# Redesigning a Minibinder Against a Putative Aspartate Aminotransferase

The target is a putative aspartate aminotransferase from Pseudomonadaceae; the sequence shown may be one domain of it.

Target sequence: MGFLAEQVAAYRQRRDVLVAALGQVAGLEVLVPQGGFFVFVRCAGLLGRYRPDGQRVNSDADVVAWLLESGVAGVAGSAYGLSPWFRLSIATATDTVREAGRRIARACAQLHSGETT

Starting 72-residue binder: MKKLTEEQRKAREKIMRIFVKKIKKAKNLQELADVMQEIANKAMALGLDPDEIEEMQKVLGEEIEKKYEELR

The predicted pose of the binder on its target:
Amino acid sequence: MGFLAEQVAAYRQRRDVLVAALGQVAGLEVLVPQGGFFVFVRCAGLLGRYRPDGQRVNSDADVVAWLLESGVAGVAGSAYGLSPWFRLSIATATDTVREAGRRIARACAQLHSGETT
Amino acid sequence: MKKLTEEQRKAREKIMRIFVKKIKKAKNLQELADVMQEIANKAMALGLDPDEIEEMQKVLGEEIEKKYEELR
């Protein structure tokens, strides 16, 4: 297997790990372009929920800000006119991508649907 | 106020029309994802100001969401 084929296989592995992890997160939907180093994540299902501190999540930018507090960096689609999507990179090591997936799942599980009495 | 020349504004309007056509022609989620990547790459290359980003969301973002709901 040549150098380029090995690099392509490694990127595909990282993509598959991330997509599998995100597919288990309620409120997220994932699209995978054929090339490049990013996946698109639709977060419409999280909008209107509340963070543990009571702040409401109203946009993909708010989701990205919340994920950053959990150590996951993404790019809000609203920066490019693509709300309610954000992007995640797959250009990092597989262990880092797997950990990012776990952190995203945990962070999203902390978003609740409304106030209780 | 935008600081674009008339030629730059026309070119950007043409690019927006091309992407609207590509979104409408997407036949499955894979094709839609590929168009979204093209849009993101082009937006990065153009260095859009906030008013341009808002127009992109109004024109392209709404078309993407319509197509996504159609295809999902």

Every structure and every change in binding described here is computed with a structure prediction model, not measured in the lab.

## Tyr68 to Gln and Glu69 to Asp

The starting design is the first template, meaning the best design so far, on which each variant is built. Both mutations sit near the end of the binder's third helix. Tyr68 hydrogen-bonds to the target's Glu29 and lies against Glu29, Leu31, Arg42 and Trp85. Its neighbor Glu69 forms a salt bridge with the target's Arg42.

This variant is predicted to bind more weakly, so the template stays as it is. Gln68 keeps the hydrogen bond to Glu29 but, of the four packing contacts, only the one with Trp85. Asp69 has no lasting contact with the target. A likely reason is size: Gln lacks the broad ring of Tyr, and Asp is one carbon shorter than Glu.

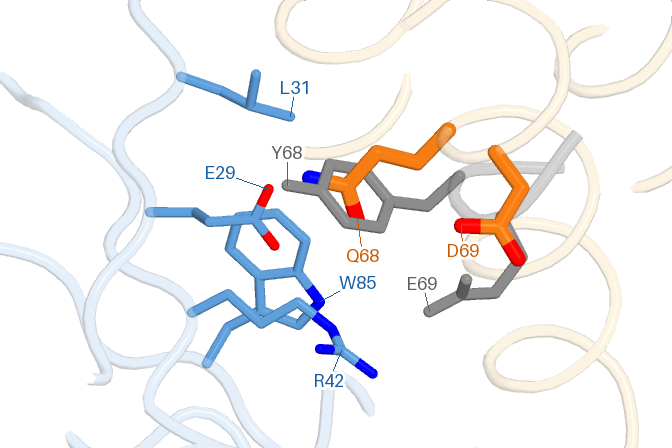
Tyr68 to Gln and Glu69 to Asp, with the old side chains in gray, the new ones in orange and the target's Glu29, Leu31, Arg42 and Trp85 in blue. Dashes in these pictures mark polar contacts in a single prediction; the discussion ignores those that don't recur across predictions.

## Ala33 to His and Ile53 to Leu

Ala33, on the binder's second helix, touches the target's Leu31 and Pro33. Ile53, on the third helix, rests against the target's Ala79.

The model makes this pair less likely to bind, and the template is kept. The new side chains actually reach further: His33 adds the target's Phe40, and Leu53 adds Tyr80. The losses are next door, where the binder's Asp34 gives up its hydrogen bond to the backbone of the target's Gln34 and the binder's Gln37 leaves Pro33. Perhaps the bulk of His33 disturbs these neighbors.

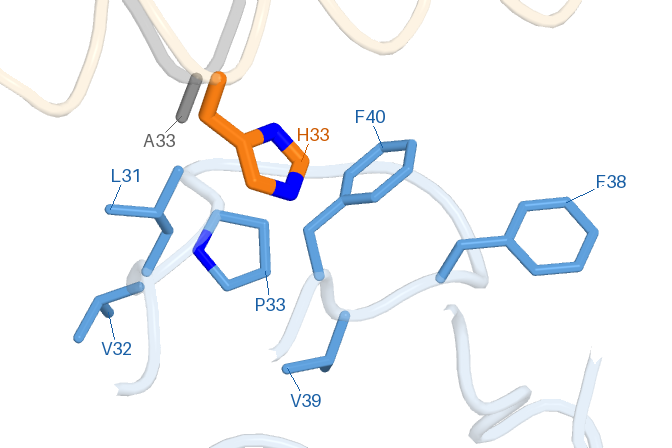
Ala33 to His beside the target's Leu31, Val32, Pro33, Phe38, Val39 and Phe40.

## Ala33 to Ile, Asp34 to Gln and Gln37 to Leu

Three mutations fall on one stretch of the second helix. Ala33 touches the target's Leu31 and Pro33, the side chain of Asp34 hydrogen-bonds to the backbone of the target's Gln34, and Gln37 lies against Pro33 and Phe40.

Computed binding goes down sharply, and the template does not change. Ile33 gains a contact with the target's Val32, but the binder's new Gln34 holds nothing steadily and Leu37 keeps only Phe40. The lost hydrogen bond to the target's loop probably contributes, though the three mutations cannot be separated.

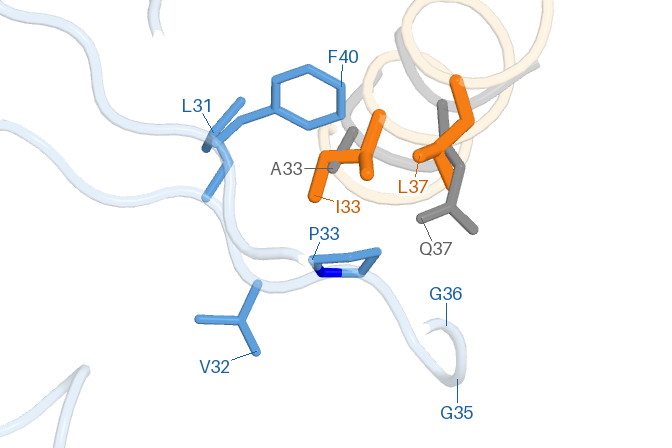
Ala33 to Ile and Gln37 to Leu, near the target's Leu31, Val32, Pro33, Gly35, Gly36 and Phe40.

## Leu29 to Ala and Glu65 to Tyr

Leu29, early in the second helix, rests against the target's Leu31. Glu65, on the third helix, pairs its charge with the target's Arg42, hydrogen-bonds to Trp85 and touches Pro84.

This variant is computed to be strongly unfavorable, and the template stands. Ala29 only grazes Leu31. Tyr65 lies against Arg42 without a salt bridge, and the binder's Glu69 loses its own salt bridge to the same arginine. One plausible cause is that Tyr brings no negative charge to answer Arg42, but the shortened residue 29 may matter as much.

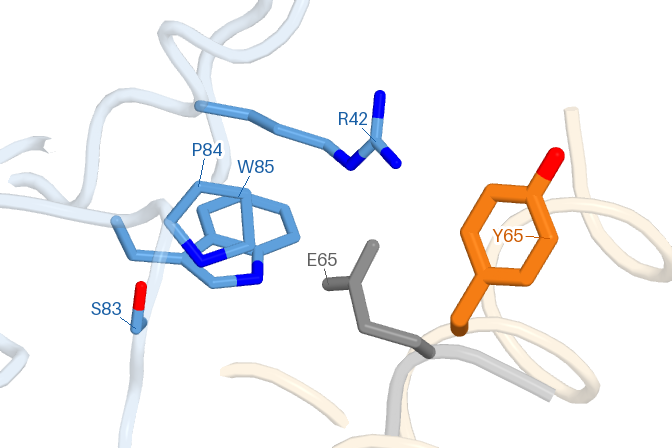
Glu65 to Tyr, with the target's Arg42, Ser83, Pro84 and Trp85.

## Met44 to Arg and Ile64 to Glu

Met44, toward the end of the second helix, lies against the target's Tyr80. Ile64, on the third helix, makes light contact with the target's Leu82 and Trp85.

The mutations are predicted to diminish binding by a wide margin, and the template remains. The model no longer settles on a reliable placement for the binder, so new contacts cannot be read. A reasonable inference is that charge suits these places poorly: Glu64 would sit near greasy Leu82 and Trp85, and Arg44 would bring positive charge toward the target's Arg87.

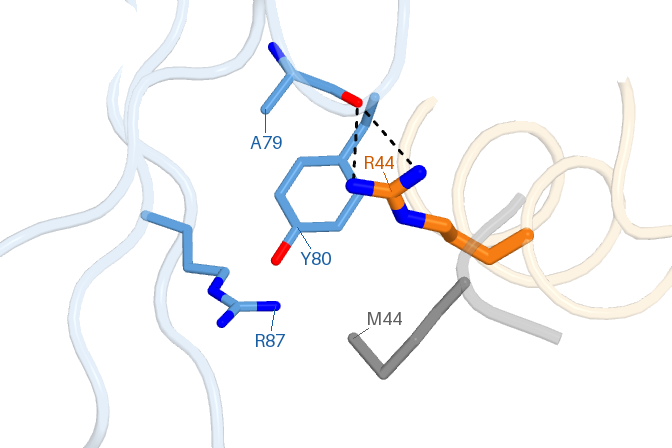
Met44 to Arg, with the target's Ala79, Tyr80 and Arg87.

## Gln30 to Val and Ile64 to Val

Gln30, on the second helix, hydrogen-bonds to the backbone of the target's Val32 and lies against the target's Gln34. Ile64 has its light contact with Leu82 and Trp85.

This variant is predicted to bind more tightly and becomes the new template, carrying both mutations forward. Val30 gives up the hydrogen bond and only brushes Val32 and Gln34, while Val64 touches the same residues as Ile64 did. Elsewhere, the binder's Met36 picks up Leu82 and its Ala40 picks up Tyr80. These small gains don't fully explain the improvement, and nothing here shows which mutation is responsible.

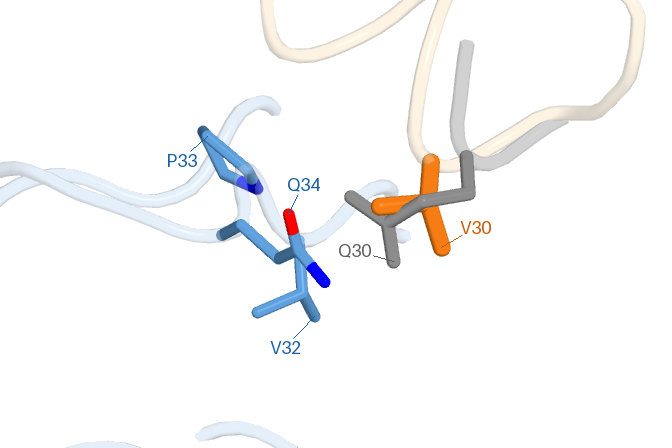
Gln30 to Val, with the target's Val32, Pro33 and Gln34.

## Leu32 to Asp, Asp34 to Glu and Met56 to Lys

In the new template, Leu32 grazes the target's Leu31. Asp34 hydrogen-bonds to the backbone of the target's Gln34 and touches that residue, and Met56, on the third helix, rests against Tyr80.

By the model, this variant is far less likely to bind, and the template is unchanged. No dependable pose emerges, so the fate of each contact is unknown. The likeliest general problem is the charge that Asp32 and Lys56 put where greasy side chains had been; Glu34 keeps the charge of Asp34 but is longer.

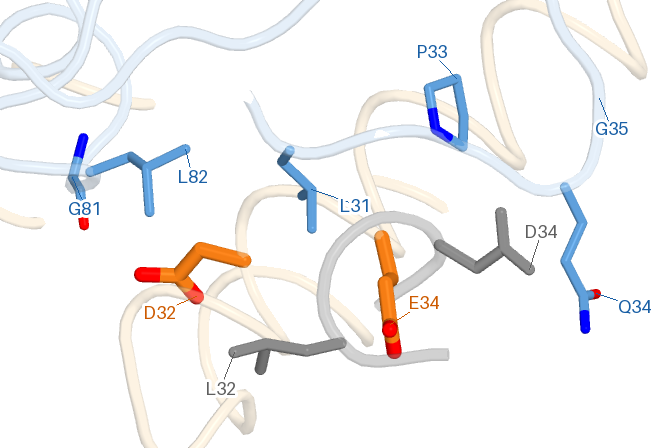
Leu32 to Asp and Asp34 to Glu, with the target's Leu31, Pro33, Gln34, Gly35, Gly81 and Leu82.

## Glu65 to Leu and Arg72 to Tyr

Both mutations remove a charge. Glu65 has its salt bridge with the target's Arg42, along with its contacts to Pro84 and Trp85. Arg72, the binder's last residue, forms a salt bridge with the target's Glu29.

Computed binding drops heavily, and the template holds. Neither Leu65 nor Tyr72 keeps any steady contact with the target. The simplest reading is that the target's Arg42 and Glu29 lose oppositely charged partners, though the two losses were not tested apart.

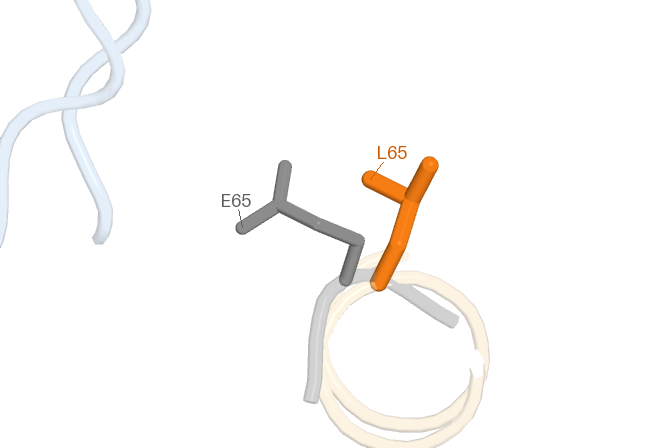
Glu65 to Leu, with the old binder laid onto the new pose and no target residue close enough to be drawn.

## Val30 to Ile and Ala43 to Ile

Two side chains on the second helix grow. Val30 brushes the target's Val32 and Gln34, and Ala43 touches Tyr80.

Predicted binding is essentially unchanged, so the template is retained. Ile30 now rests firmly against Gln34, Ile43 stays on Tyr80, and the binder's Gln57 gains Leu82. Both places seem to have room for a larger greasy side chain, but the extra contact brings no computed benefit.

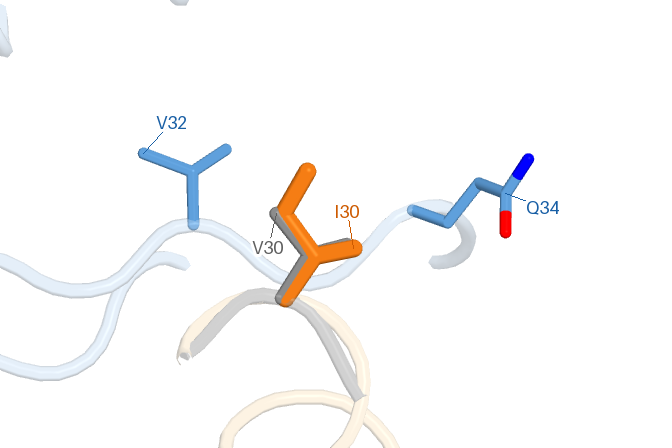
Val30 to Ile, with the target's Val32 and Gln34.

## Leu29 to Trp, Met36 to Ile and Tyr68 to Ile

Leu29 rests against the target's Leu31. Met36, in the middle of the second helix, reaches Phe40, Leu82 and Trp85. Tyr68 has its hydrogen bond to Glu29 and its wide contact with Glu29, Leu31, Arg42 and Trp85.

The three together are computed to be highly unfavorable, and the template persists. Trp29 still meets Leu31, but Ile36 loses Leu82 and Ile68 keeps only Trp85. The binder's Glu65 also lets go of Pro84 and Trp85. Replacing an aromatic, polar-tipped side chain with Ile at 68 is a probable contributor, but not a proven sole cause.

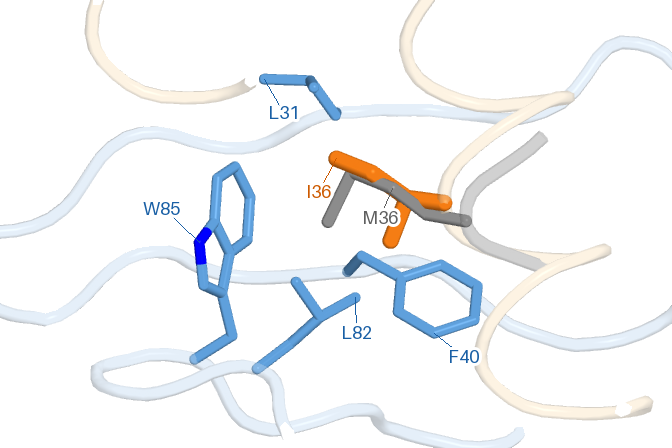
Met36 to Ile, with the target's Leu31, Phe40, Leu82 and Trp85.

## Asp34 to Asn and Tyr68 to Phe

Asp34 holds the backbone of the target's Gln34 through its side chain, and Tyr68 combines its hydrogen bond to Glu29 with broad packing.

The model sees no real difference in binding, and the template carries on. Asn34 keeps the hydrogen bond to the target's loop. Phe68 loses the one to Glu29 but still covers Glu29, Leu31, Arg42 and Trp85. This suggests that the aromatic ring matters more at 68 than the hydroxyl group does.

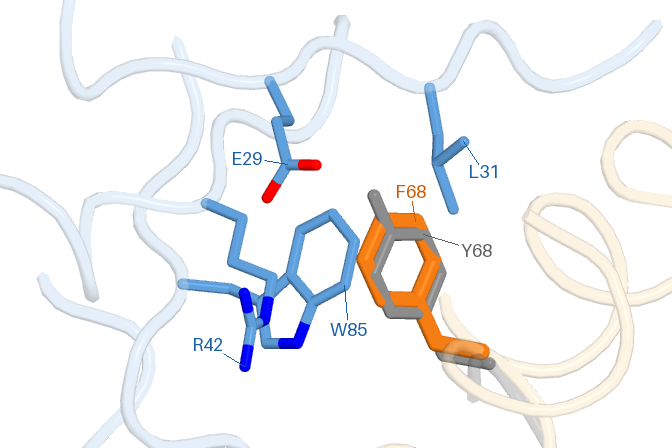
Tyr68 to Phe, with the target's Glu29, Leu31, Arg42 and Trp85.

## Leu29 to Gln and Leu32 to Phe

These two positions lie one helical turn apart and both face the target's Leu31: Leu29 rests against it, and Leu32 just grazes it.

Binding is predicted to be much weaker, and the template is not replaced. Gln29 and Phe32 both contact Leu31, so the direct contacts look intact. The damage shows elsewhere, as the binder's Met36 loses Leu82, its Tyr68 loses Leu31 and its Glu69 loses the salt bridge to Arg42. Polar Gln is probably a poor match for greasy Leu31, while the larger Phe may also play a part.

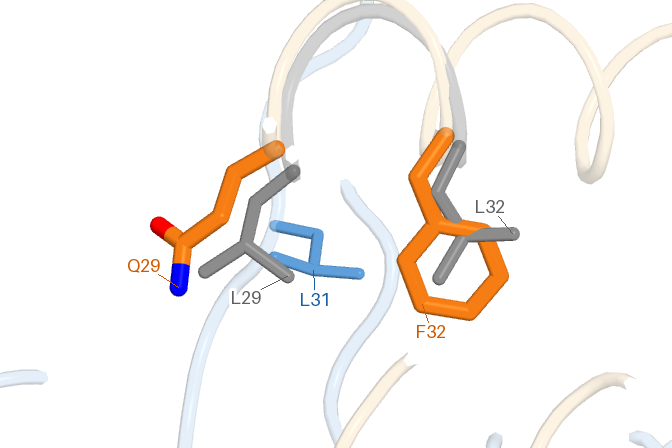
Leu29 to Gln and Leu32 to Phe, with the target's Leu31.

## Asp34 to Asn and Met44 to Glu

Asp34 makes its hydrogen bond to the backbone of the target's Gln34. Met44 lies lightly against the target's Arg87.

Computed binding stays level, leaving the template in place. Asn34 preserves its hydrogen bond. Glu44 gains a salt bridge with Arg87 and a hydrogen bond to Tyr80, as its negative charge would suggest. Why these added contacts bring no predicted gain is not clear from the structure.

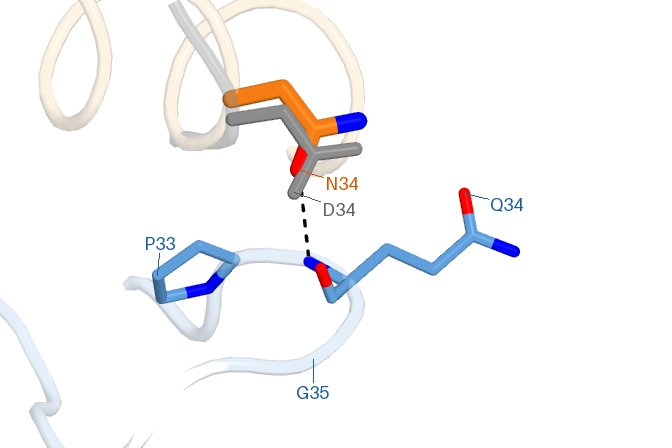
Asp34 to Asn, with the target's Pro33, Gln34 and Gly35.

## Val30 to Ile and Gln57 to Ser

Val30 brushes the target's Val32 and Gln34. Gln57, on the third helix, lies against Gly81 and Ser83, and its side chain hydrogen-bonds to the backbone of Leu82 and Ser83.

This variant is less likely to bind, by the model, and the template is kept. Ile30 settles against Gln34, but Ser57 barely reaches Gly81 and loses both hydrogen bonds. Since Val30 to Ile was neutral alongside another mutation, suspicion falls on Ser57, which is probably too short to hold the loop.

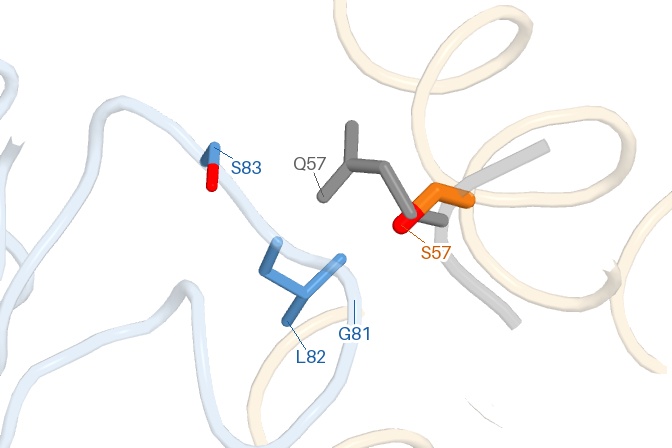
Gln57 to Ser, with the target's Gly81, Leu82 and Ser83.

## Ile53 to Glu and Tyr68 to Leu

Ile53 rests against the target's Ala79 and Tyr80. Tyr68 has its hydrogen bond to Glu29 and its packing around Leu31, Arg42 and Trp85.

The pair is predicted to diminish binding severely, and the template survives. Glu53 keeps Ala79 but not Tyr80. Leu68 keeps Arg42 and Trp85 but loses Glu29 and Leu31, and the binder's Glu69 loses its salt bridge to Arg42. A charge against Ala79 and the missing ring at 68 both look unhelpful, in shares that can't be told apart.

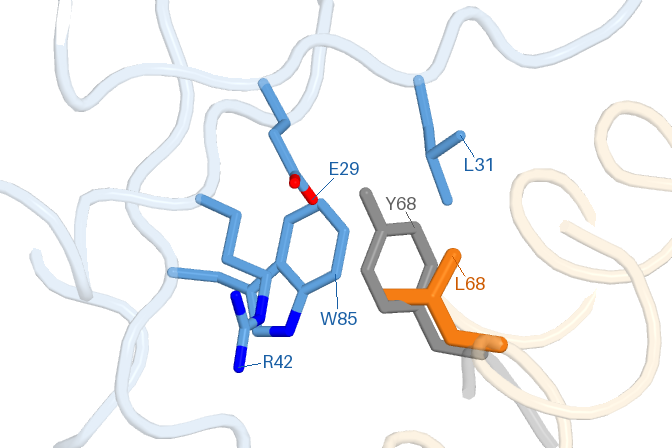
Tyr68 to Leu, with the target's Glu29, Leu31, Arg42 and Trp85.

## Glu6 to Pro, Ile53 to Leu and Tyr68 to His

Glu6, on the first helix, has no steady contact with the target. Ile53 sits against Ala79 and Tyr80, and Tyr68 holds Glu29 while lying against Leu31, Arg42 and Trp85.

Computed binding goes up, and this variant becomes the template with all three mutations. Pro6 remains away from the target, and Leu53 covers the same two residues as Ile53. His68 keeps the hydrogen bond to Glu29 and the contacts with Leu31 and Trp85, although the binder's Glu69 loses its salt bridge to Arg42. His may work at 68 because it is both aromatic and polar, but the contacts don't account for the gain or assign it to one mutation.

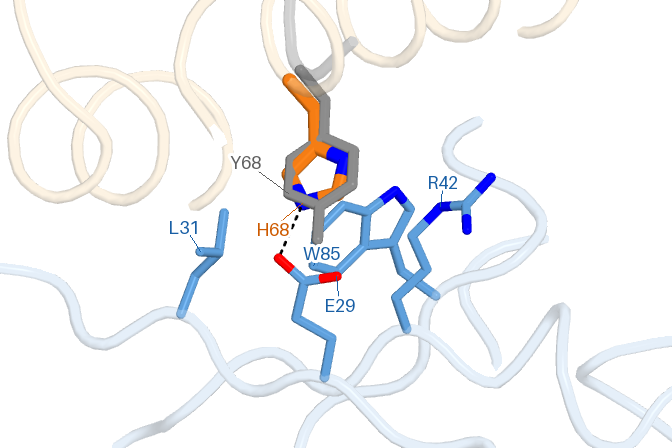
Tyr68 to His, with the target's Glu29, Leu31, Arg42 and Trp85.

## Asp34 to Ala and Ala43 to Ile

Asp34 touches the target's Pro33 and Gln34 and hydrogen-bonds to the backbone of Gln34. Ala43 rests against Tyr80.

This variant is predicted to bind more weakly, and the template stays. Ile43 keeps Tyr80, while Ala34 touches nothing steadily. Ala43 to Ile was tolerated in an earlier pairing, so the lost hydrogen bond at 34 is the likelier cause.

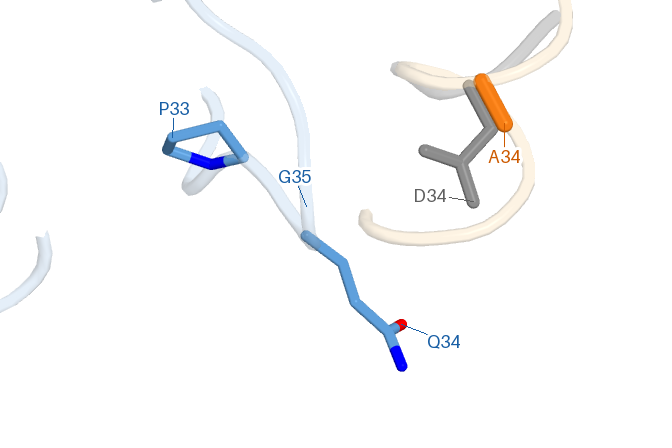
Asp34 to Ala, with the target's Pro33, Gln34 and Gly35.

## The final design

The best design overall is the variant with Glu6 to Pro, Ile53 to Leu and Tyr68 to His, built on Gln30 to Val and Ile64 to Val. It is predicted to bind far more tightly than the starting design.

Final binder: MKKLTPEQRKAREKIMRIFVKKIKKAKNLVELADVMQEIANKAMALGLDPDELEEMQKVLGEEVEKKHEELR

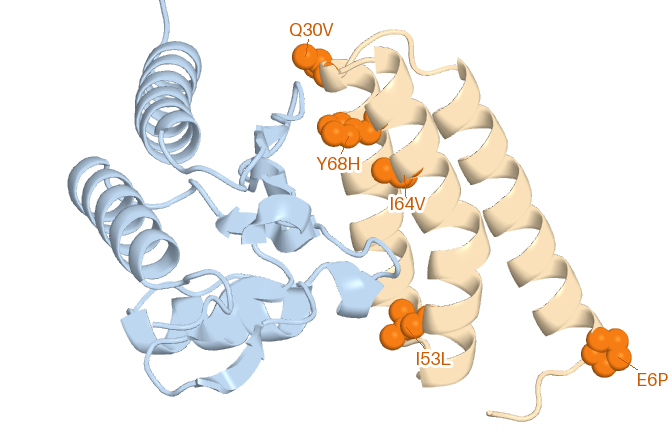
The whole final complex, with the target in pale blue, the binder in pale orange and the side chains that differ from the start as orange spheres.

## What this target wants from a binder

The predictions favor a binder whose second and third helices share the work. Near the target's Leu31, they favor Leu at 29 and 32 and small Ala at 33. Every replacement tried there belongs to a weaker variant, though always in company. At 34, Asp or Asn holds the backbone of the target's Gln34; Ala loses that grip, and Gln and Glu appear only in poor combinations.

On the third helix, position 68 favors an aromatic ring: Tyr, Phe and His all appear in good designs, while Gln, Ile and Leu appear only in weaker ones. A hydrogen bond to the target's Glu29 is neither sufficient, as Gln shows, nor strictly required, as Phe shows. Gln57 suits the loop at Leu82 and Ser83, and Ser looks too short. Glu65 facing Arg42 and Arg72 facing Glu29 look worth keeping, although neither was tested alone.

Around the target's Ala79, Tyr80 and Leu82, the predictions favor greasy side chains: Ile or Leu at 53, Met at 56, and Ile or Val at 64. Charges at these places occur only in much weaker variants. Position 43 accepts Ala or Ile, and 44 accepts Met or Glu, while Arg at 44 is doubtful so near Arg87. Above all, they advise against trading a fitted side chain for mere bulk, since added contacts often bring no predicted gain.